User: The target is the carbon storage regulator from Pirellula sp. SH-Sr6A.

Target sequence: MQDFQSPQHGGGVMLSLRRRVGQSIILVADEIRINLRLICRNGDEVLLQVSAVDDSAAGDGEIAAVVKRVRKESFLLKIGKIDVTIWVVNFNDQGVLLSFDAPPEVVIYRREITRSVAAGGSNGSSS

Starting nanobody, numbered sequentially along the chain: QVQLVESGGGLVQAGGSLRLSCAASRSISSLESMGWYRQAPGKQRELVADITSDGSTKYADSVKGRFTIARDNAKNTAYLQMNSLKPEDTAVYYCNANTDGDDGLFLWGQGTQVTVSS

Here is the predicted structure of the unmutated complex.
Amino acid sequence: MQDFQSPQHGGGVMLSLRRRVGQSIILVADEIRINLRLICRNGDEVLLQVSAVDDSAAGDGEIAAVVKRVRKESFLLKIGKIDVTIWVVNFNDQGVLLSFDAPPEVVIYRREITRSVAAGGSNGSSS
Amino acid sequence: QVQLVESGGGLVQAGGSLRLSCAASRSISSLESMGWYRQAPGKQRELVADITSDGSTKYADSVKGRFTIARDNAKNTAYLQMNSLKPEDTAVYYCNANTDGDDGLFLWGQGTQVTVSS
């Protein structure tokens, strides 16, 4: 995750990750870990689940919210005192493109990526 | 690094017109859509208009019939024609673009102020 910028501080390129139905993104800030899962898509709508991370089952922990959005809409996710804006950008046959407007201390990555990627020194997601 | 550069903002009286332009700083081969969002103080950024590479458009209900989006694919540039402007159209207008593909980009300009006086 290089050369991405948050629009909270000006123009630029936001971190974007494409997910298929059932796939998750992990957000980490201030030792709080959040699982964002794409539950379904129906036409122009998507359903996203916000939950705790359950390390014991590789599944979802306690569900905090379920959010319905259409293409080009966004929602605010609060992680402690930190705000992350999540955009539903577009859909294609490879999935739903999600984009993240977050401070640099928020680590964001595809759930299937292991801790060995984090040892490479990048903040945020990998390829 | 790719940047979007907006221009064409300013101060205009109610009922007037402005045309916004947005150009990518370099060619983006997988550019899927370009669009305009706006943000008034204390509010979230909201979609104004969007146009895809095949010419399909989407408008916020509040601007339909008054605003028209167009793009010049050869110049990687979008234009927003704003007619019959109202004071409630006052906001910072941000150009936005995205790419289609696994390494998808979601790009924002720095914004241009539009102020509509009564």

Reply: Every structure and every effect on binding described here comes from computation, not from experiment.

User: Will the target be bound less tightly after p.Gly104Phe in the nanobody?

Reply: Yes, less tightly, by prediction. Binder Gly104, in CDR3, only grazes target Ser16 and Leu97, and with phenylalanine there the model cannot place the nanobody reliably. The loop may need glycine's small size or flexibility. The starting design remains the parent.

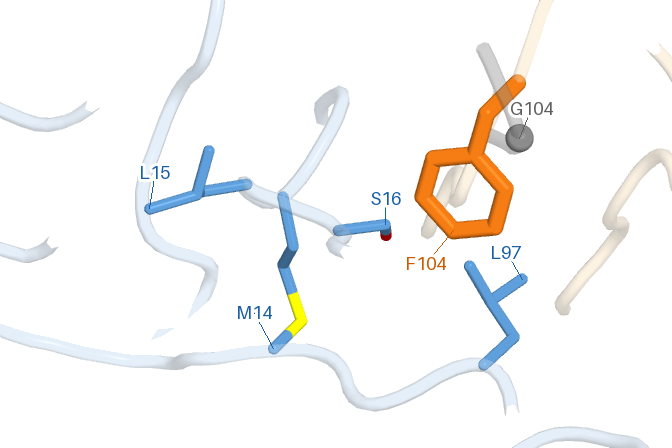
The p.Gly104Phe mutant is overlaid on the parent's pose, with the old residue gray, the new one orange, and target Met14, Leu15, Ser16 and Leu97 blue. In every panel, a dashed line is a polar contact in that particular model; the discussion ignores those that don't recur across predictions.

User: Explain what p.Lys58Val + p.Asp100Tyr does to binding.

Reply: It leaves predicted binding about unchanged, so the parent stays. In CDR2, valine gives up lysine's faint contact with target Asp44 and Arg71. In CDR3, tyrosine loses aspartate's hydrogen bond to target Asn92, merely brushing that residue and Arg18. New contacts may compensate: binder Glu32 forms a salt bridge with target Arg18, and binder Asn98 a hydrogen bond with target Asn90.

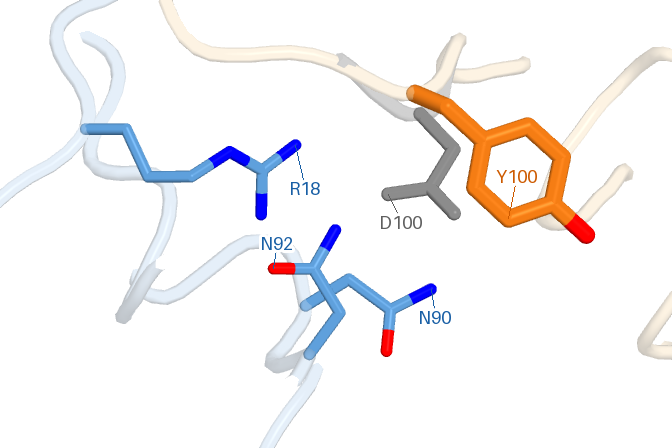
The p.Asp100Tyr mutation is shown with target Arg18, Asn90 and Asn92.

User: Is the p.Gly104Thr mutant an improvement over the parent?

Reply: No, it is a predicted step backward and is dropped. Glycine's light contact with target Ser16 and Leu97 gives way to an uncertain binding arrangement. Threonine is much smaller than phenylalanine, which suggests that even a modest side chain is unwelcome here.

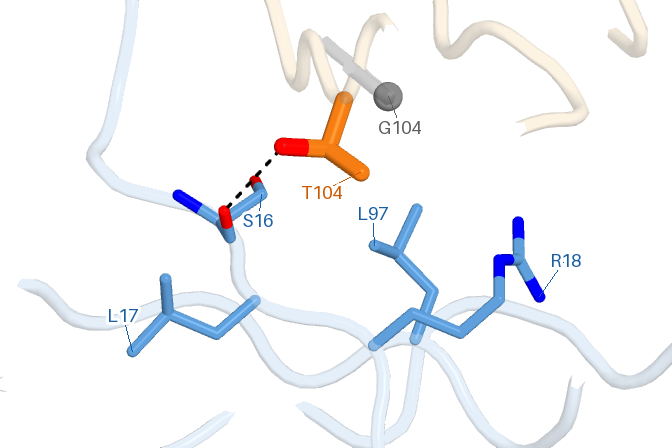
The p.Gly104Thr mutation appears beside target Ser16, Leu17, Arg18 and Leu97.

User: If we make p.Asp102Asn + p.Gly104Tyr, do we lose affinity?

Reply: Yes, predicted affinity falls, and the parent is kept. In the parent's CDR3, Asp102 skims target Gln94 and Gly104 skims target Ser16 and Leu97. The mutant has no dependable docked structure. Replacing the glycine is a plausible cause, given the single mutants, but the two mutations are not separated.

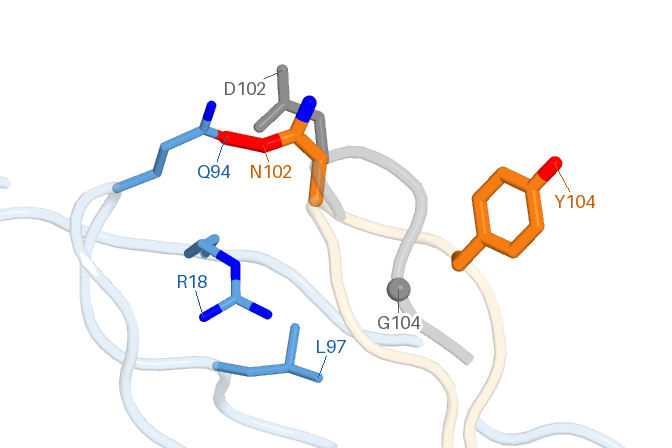
The p.Asp102Asn + p.Gly104Tyr mutations are drawn with target Arg18, Gln94 and Leu97.

User: With p.Glu32Lys + p.Leu105Phe, would the complex be more or less stable?

Reply: More stable, as modelled, and this mutant becomes the parent. In CDR1, glutamate's hydrogen bond to target Asn90 is replaced by a lysine that lies against Asn90 and bonds to the target's Phe91 backbone. In CDR3, phenylalanine rests on hydrophobic target Val13, which leucine scarcely reaches. Binder Asn98 and the Thr99 backbone gain hydrogen bonds to target Asn90 and Arg18 respectively, while binder Trp108 leaves target Pro7. Neither mutation can be credited alone.

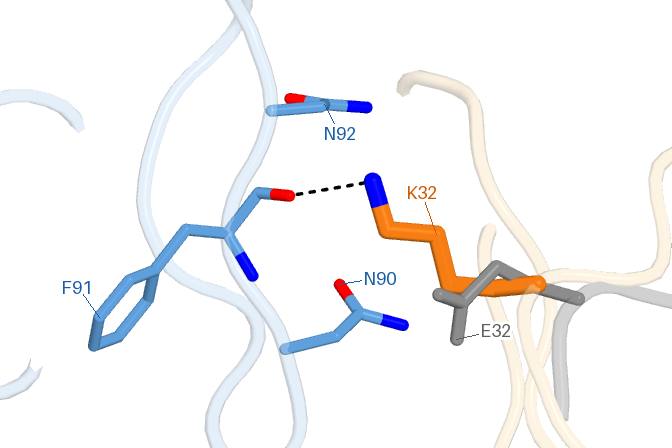
The p.Glu32Lys mutation is shown with target Asn90, Phe91 and Asn92.

User: Is p.Lys32Asp likely to hurt the interaction?

Reply: Yes, it is predicted to hurt, so Lys32 stays in the binder. Aspartate hydrogen-bonds to target Asn90 but loses lysine's packing there and its bond to the target's Phe91 backbone. Binder Thr99 also loses its bond to target Arg18. A short acidic side chain seems a poor match for this spot.

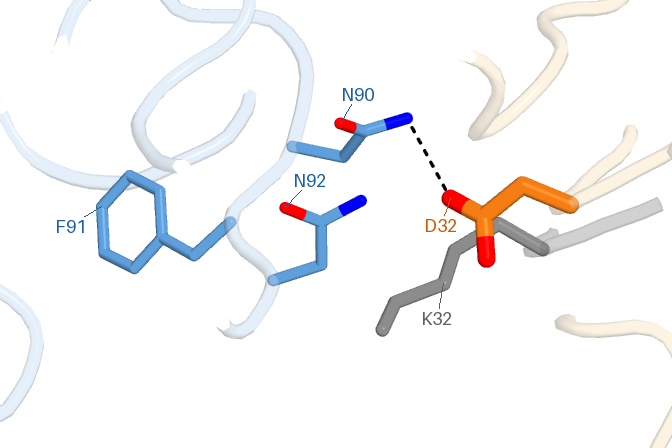
The p.Lys32Asp mutation appears beside target Asn90, Phe91 and Asn92.

User: Will the target be bound less tightly after p.Phe106Leu?

Reply: No, about equally tightly in the prediction, and the parent is unchanged. Like phenylalanine, leucine at this CDR3 position pairs its backbone with that of target Met14 and nestles against target Met14, Trp87, Val89 and Ser99. It adds a backbone hydrogen bond to target Ser16. The aromatic ring appears dispensable.

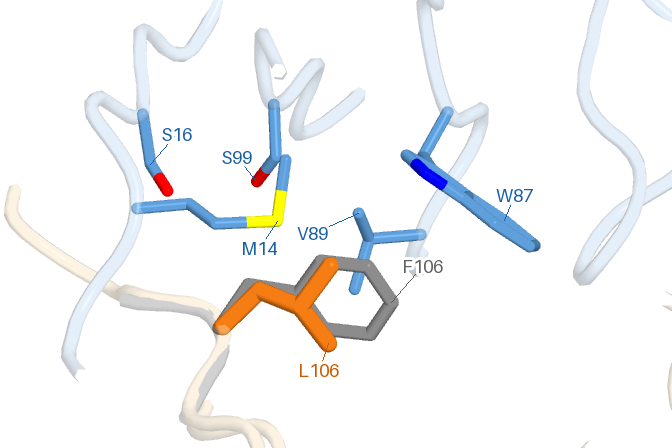
The p.Phe106Leu mutation is drawn among target Met14, Ser16, Trp87, Val89 and Ser99.

User: Explain what p.Asn96Asp does to binding.

Reply: It greatly enhances predicted binding, making this the new parent. Binder Asn96, in CDR3, has no consistent target partner, whereas aspartate forms a salt bridge with target Lys72. Binder Tyr37 also engages that lysine, and binder Asp50 pairs with target Arg71, although binder Ser33 loses its bond to the lysine. Adding negative charge with little change in shape probably suits this basic patch.

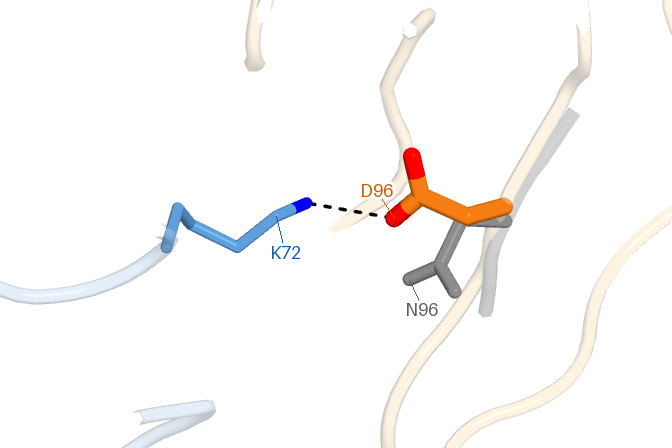
The p.Asn96Asp mutation is shown with target Lys72.

User: Does p.Asn98Pro improve on the parent?

Reply: No, it is a large predicted step backward and is discarded. Binder Asn98, in CDR3, sits against target Val89 and hydrogen-bonds to target Asn90. With proline, no convincing complex emerges. Proline removes the polar side chain and constrains the backbone, and either could be responsible.

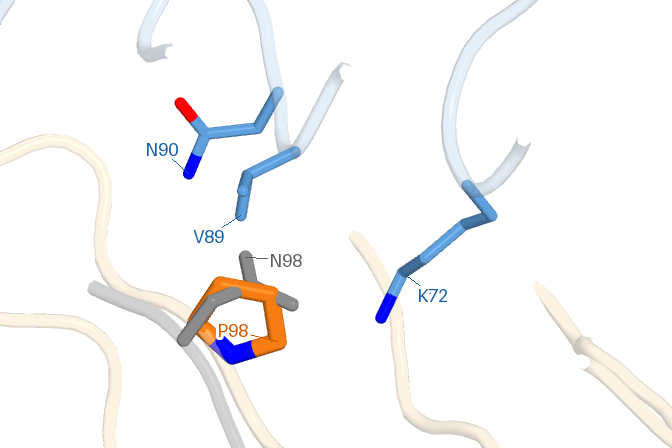
The p.Asn98Pro mutation appears beside target Lys72, Val89 and Asn90.

User: Do we lose affinity with p.Phe106Gln?

Reply: No, we gain predicted affinity, and the mutation is carried forward. Glutamine keeps the backbone pairing with target Met14 and the packing against target Met14, Val89 and Ser99, though not Trp87. It adds a hydrogen bond to target Ser99 and a backbone bond to target Ser16. Leucine makes the latter too without benefit, so the bond to Ser99 is the likelier explanation. Meanwhile, target Lys72 regains binder Ser33 and loses binder Tyr37 and Asp96, so that salt bridge is not a constant feature.

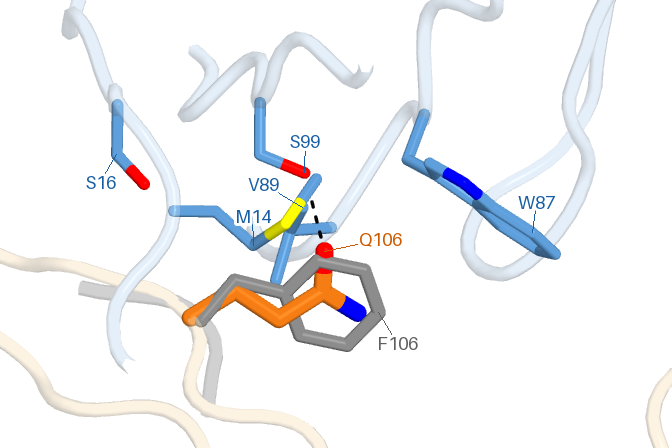
The p.Phe106Gln mutation is drawn among target Met14, Ser16, Trp87, Val89 and Ser99.

User: Would p.Asp100Asn make the complex more or less stable?

Reply: About equally stable, as computed, so the parent stands. Aspartate's hydrogen bond to target Asn92 gives way to glancing contact with target Arg18 and Asn92. As with the earlier mutant carrying tyrosine here, neither that bond nor the negative charge seems essential.

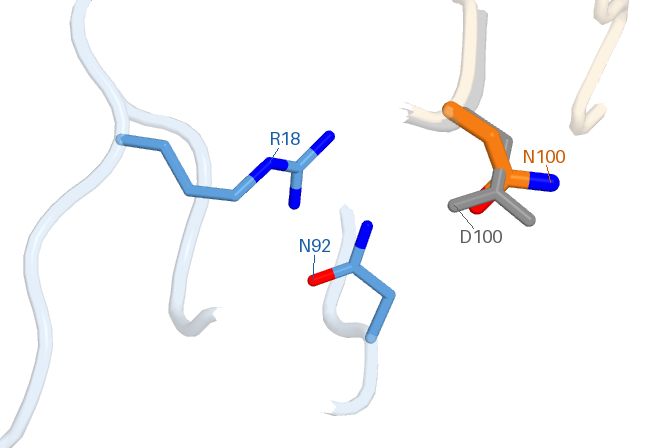
The p.Asp100Asn mutation is shown with target Arg18 and Asn92.

User: Is p.Thr99Leu + p.Phe105Thr likely to harm the interaction?

Reply: Yes, it is expected to do severe harm, and neither mutation is kept. In the parent's CDR3, the Thr99 backbone bonds to target Asn90 and Phe105 leans on target Val13. The mutant cannot be positioned with confidence. Lost hydrophobic contact or an altered loop shape could explain this, but the blame cannot be divided.

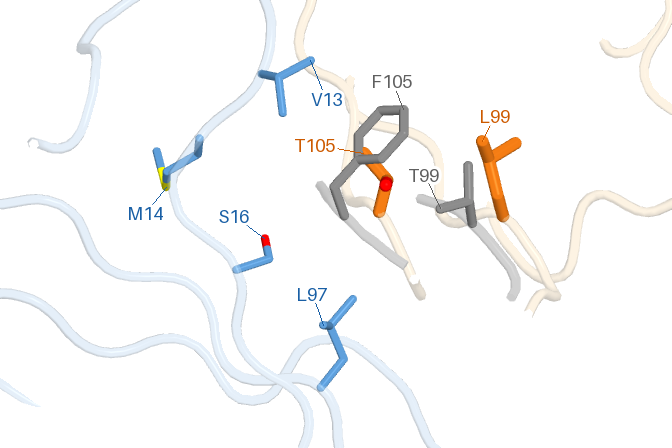
The p.Thr99Leu + p.Phe105Thr mutations appear with target Val13, Met14, Ser16 and Leu97.

User: Will the target be held less tightly after p.Thr99Asn?

Reply: Yes, less tightly in the model, so threonine stays. The backbone bond to target Asn90 survives, and target Lys72 trades binder Ser33 for binder Tyr37 and Asp96. These contacts do not explain the decline. Threonine's branched side chain may help shape the loop.

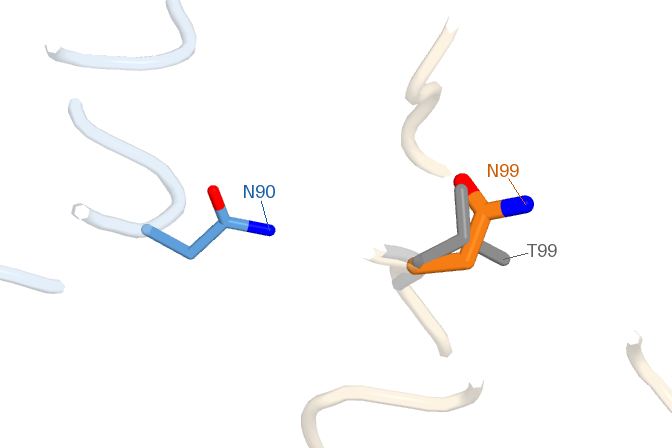
The p.Thr99Asn mutation is drawn beside target Asn90.

User: Explain what p.Thr99Gly + p.Leu107Trp does to binding.

Reply: It sharply impairs predicted binding and is not adopted. Glycine retains the backbone bond to target Asn90. Further along CDR3, tryptophan keeps leucine's contact with target Val13 but not Gly12. Binder Gln106 stops packing against target Met14, and binder Trp108 against target Trp87. A looser loop, a bulkier side chain, or both may unsettle this stretch.

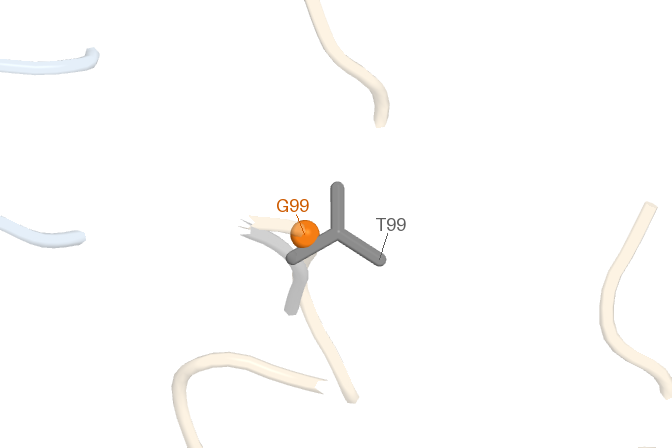
The p.Thr99Gly mutation is shown with no target residue near enough to draw.

User: Is the p.Gly101Asp mutant better than the parent?

Reply: No, it is predicted to be on par, and the parent is retained. This CDR3 position bonds to target Arg18 through its backbone with either residue, and the added acid forms no salt bridge. Binder Asp100 simply switches to a backbone bond with target Asn92.

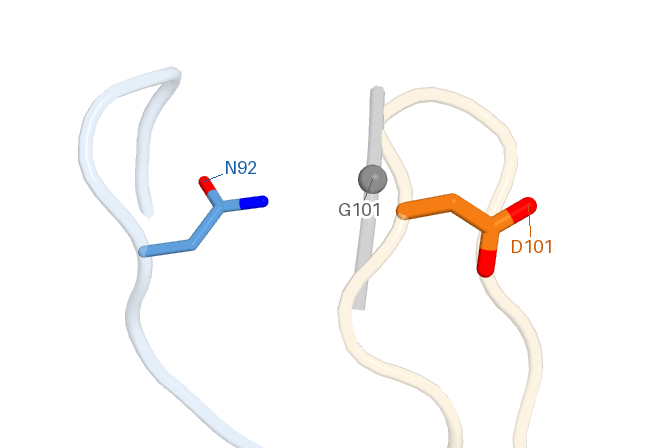
The p.Gly101Asp mutation appears beside target Asn92.

User: If we make p.Asp50Gln, do we lose affinity?

Reply: Yes, predicted affinity falls steeply, so aspartate stays. Binder Asp50, in CDR2, lies against target Lys72 and forms a salt bridge with it. The longer, neutral glutamine cannot supply that charge pairing, which may be why the mutant finds no reliable placement.

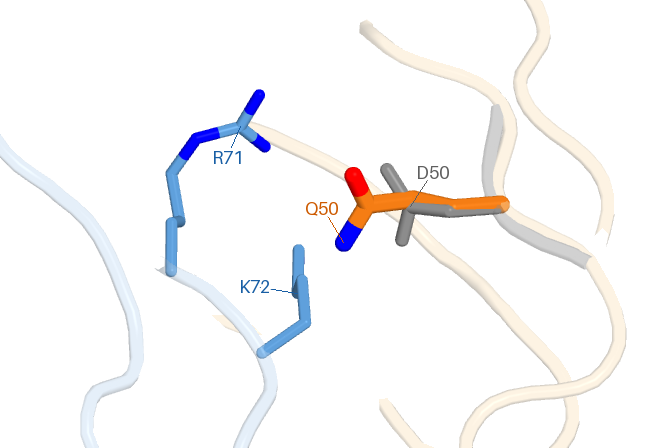
The p.Asp50Gln mutant is overlaid on the parent's pose beside target Arg71 and Lys72.

User: If p.Lys32Pro went into the binder, would the complex be more or less stable?

Reply: About equally stable by prediction, leaving the parent in place. Proline hardly reaches target Asn90 and loses the bond to the target's Phe91 backbone. Binder Thr99 also lets go of target Asn90, while binder Tyr37 and Asp96 replace Ser33 at target Lys72, perhaps compensating. Since proline is tolerated and aspartate is not, avoiding an acid here may matter more than having lysine.

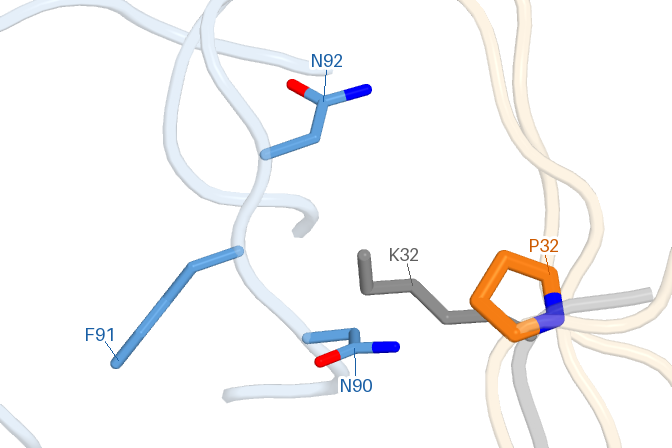
The p.Lys32Pro mutation is drawn with target Asn90, Phe91 and Asn92.

User: Which design is best overall?

Reply: The one carrying p.Glu32Lys + p.Asn96Asp + p.Leu105Phe + p.Phe106Gln, which is predicted to bind far better than the start and has a confidently modelled interface.

Its sequence: QVQLVESGGGLVQAGGSLRLSCAASRSISSLKSMGWYRQAPGKQRELVADITSDGSTKYADSVKGRFTIARDNAKNTAYLQMNSLKPEDTAVYYCDANTDGDDGFQLWGQGTQVTVSS

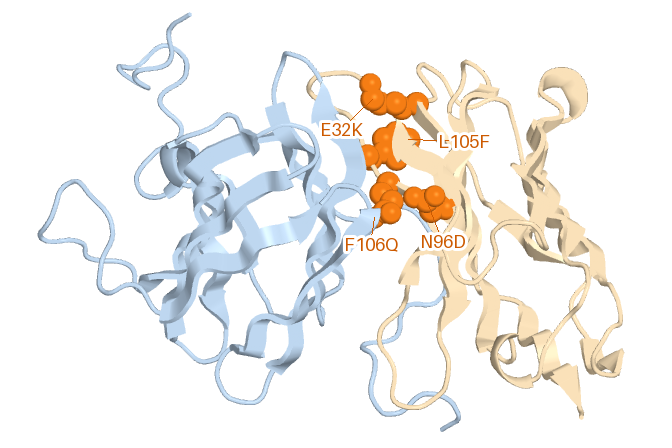
The whole complex shows the target in pale blue, the binder in pale orange, and side chains differing from the start as orange spheres.

User: What does this target want from a binder?

Reply: The predictions favor acidic side chains at binder positions 50 and 96, near target Lys72. They also favor a binder stretch that follows target Gly12 to Met14, with hydrophobic Phe105 and Leu107 against target Val13, and Gln106 and Trp108 making backbone hydrogen bonds. Glutamine at 106 does better than phenylalanine, probably because it both packs and bonds to target Ser99. Binder Tyr37, Arg45 and Trp108 cover target Trp87, while binder Asn98 and Thr99 hold target Asn90.

Binder positions 100 and 101 tolerate the replacements tried, and position 32 accepts lysine or proline. The predictions argue against aspartate at 32, neutral glutamine at 50, proline at 98, and replacing the binder's Thr99 or Gly104.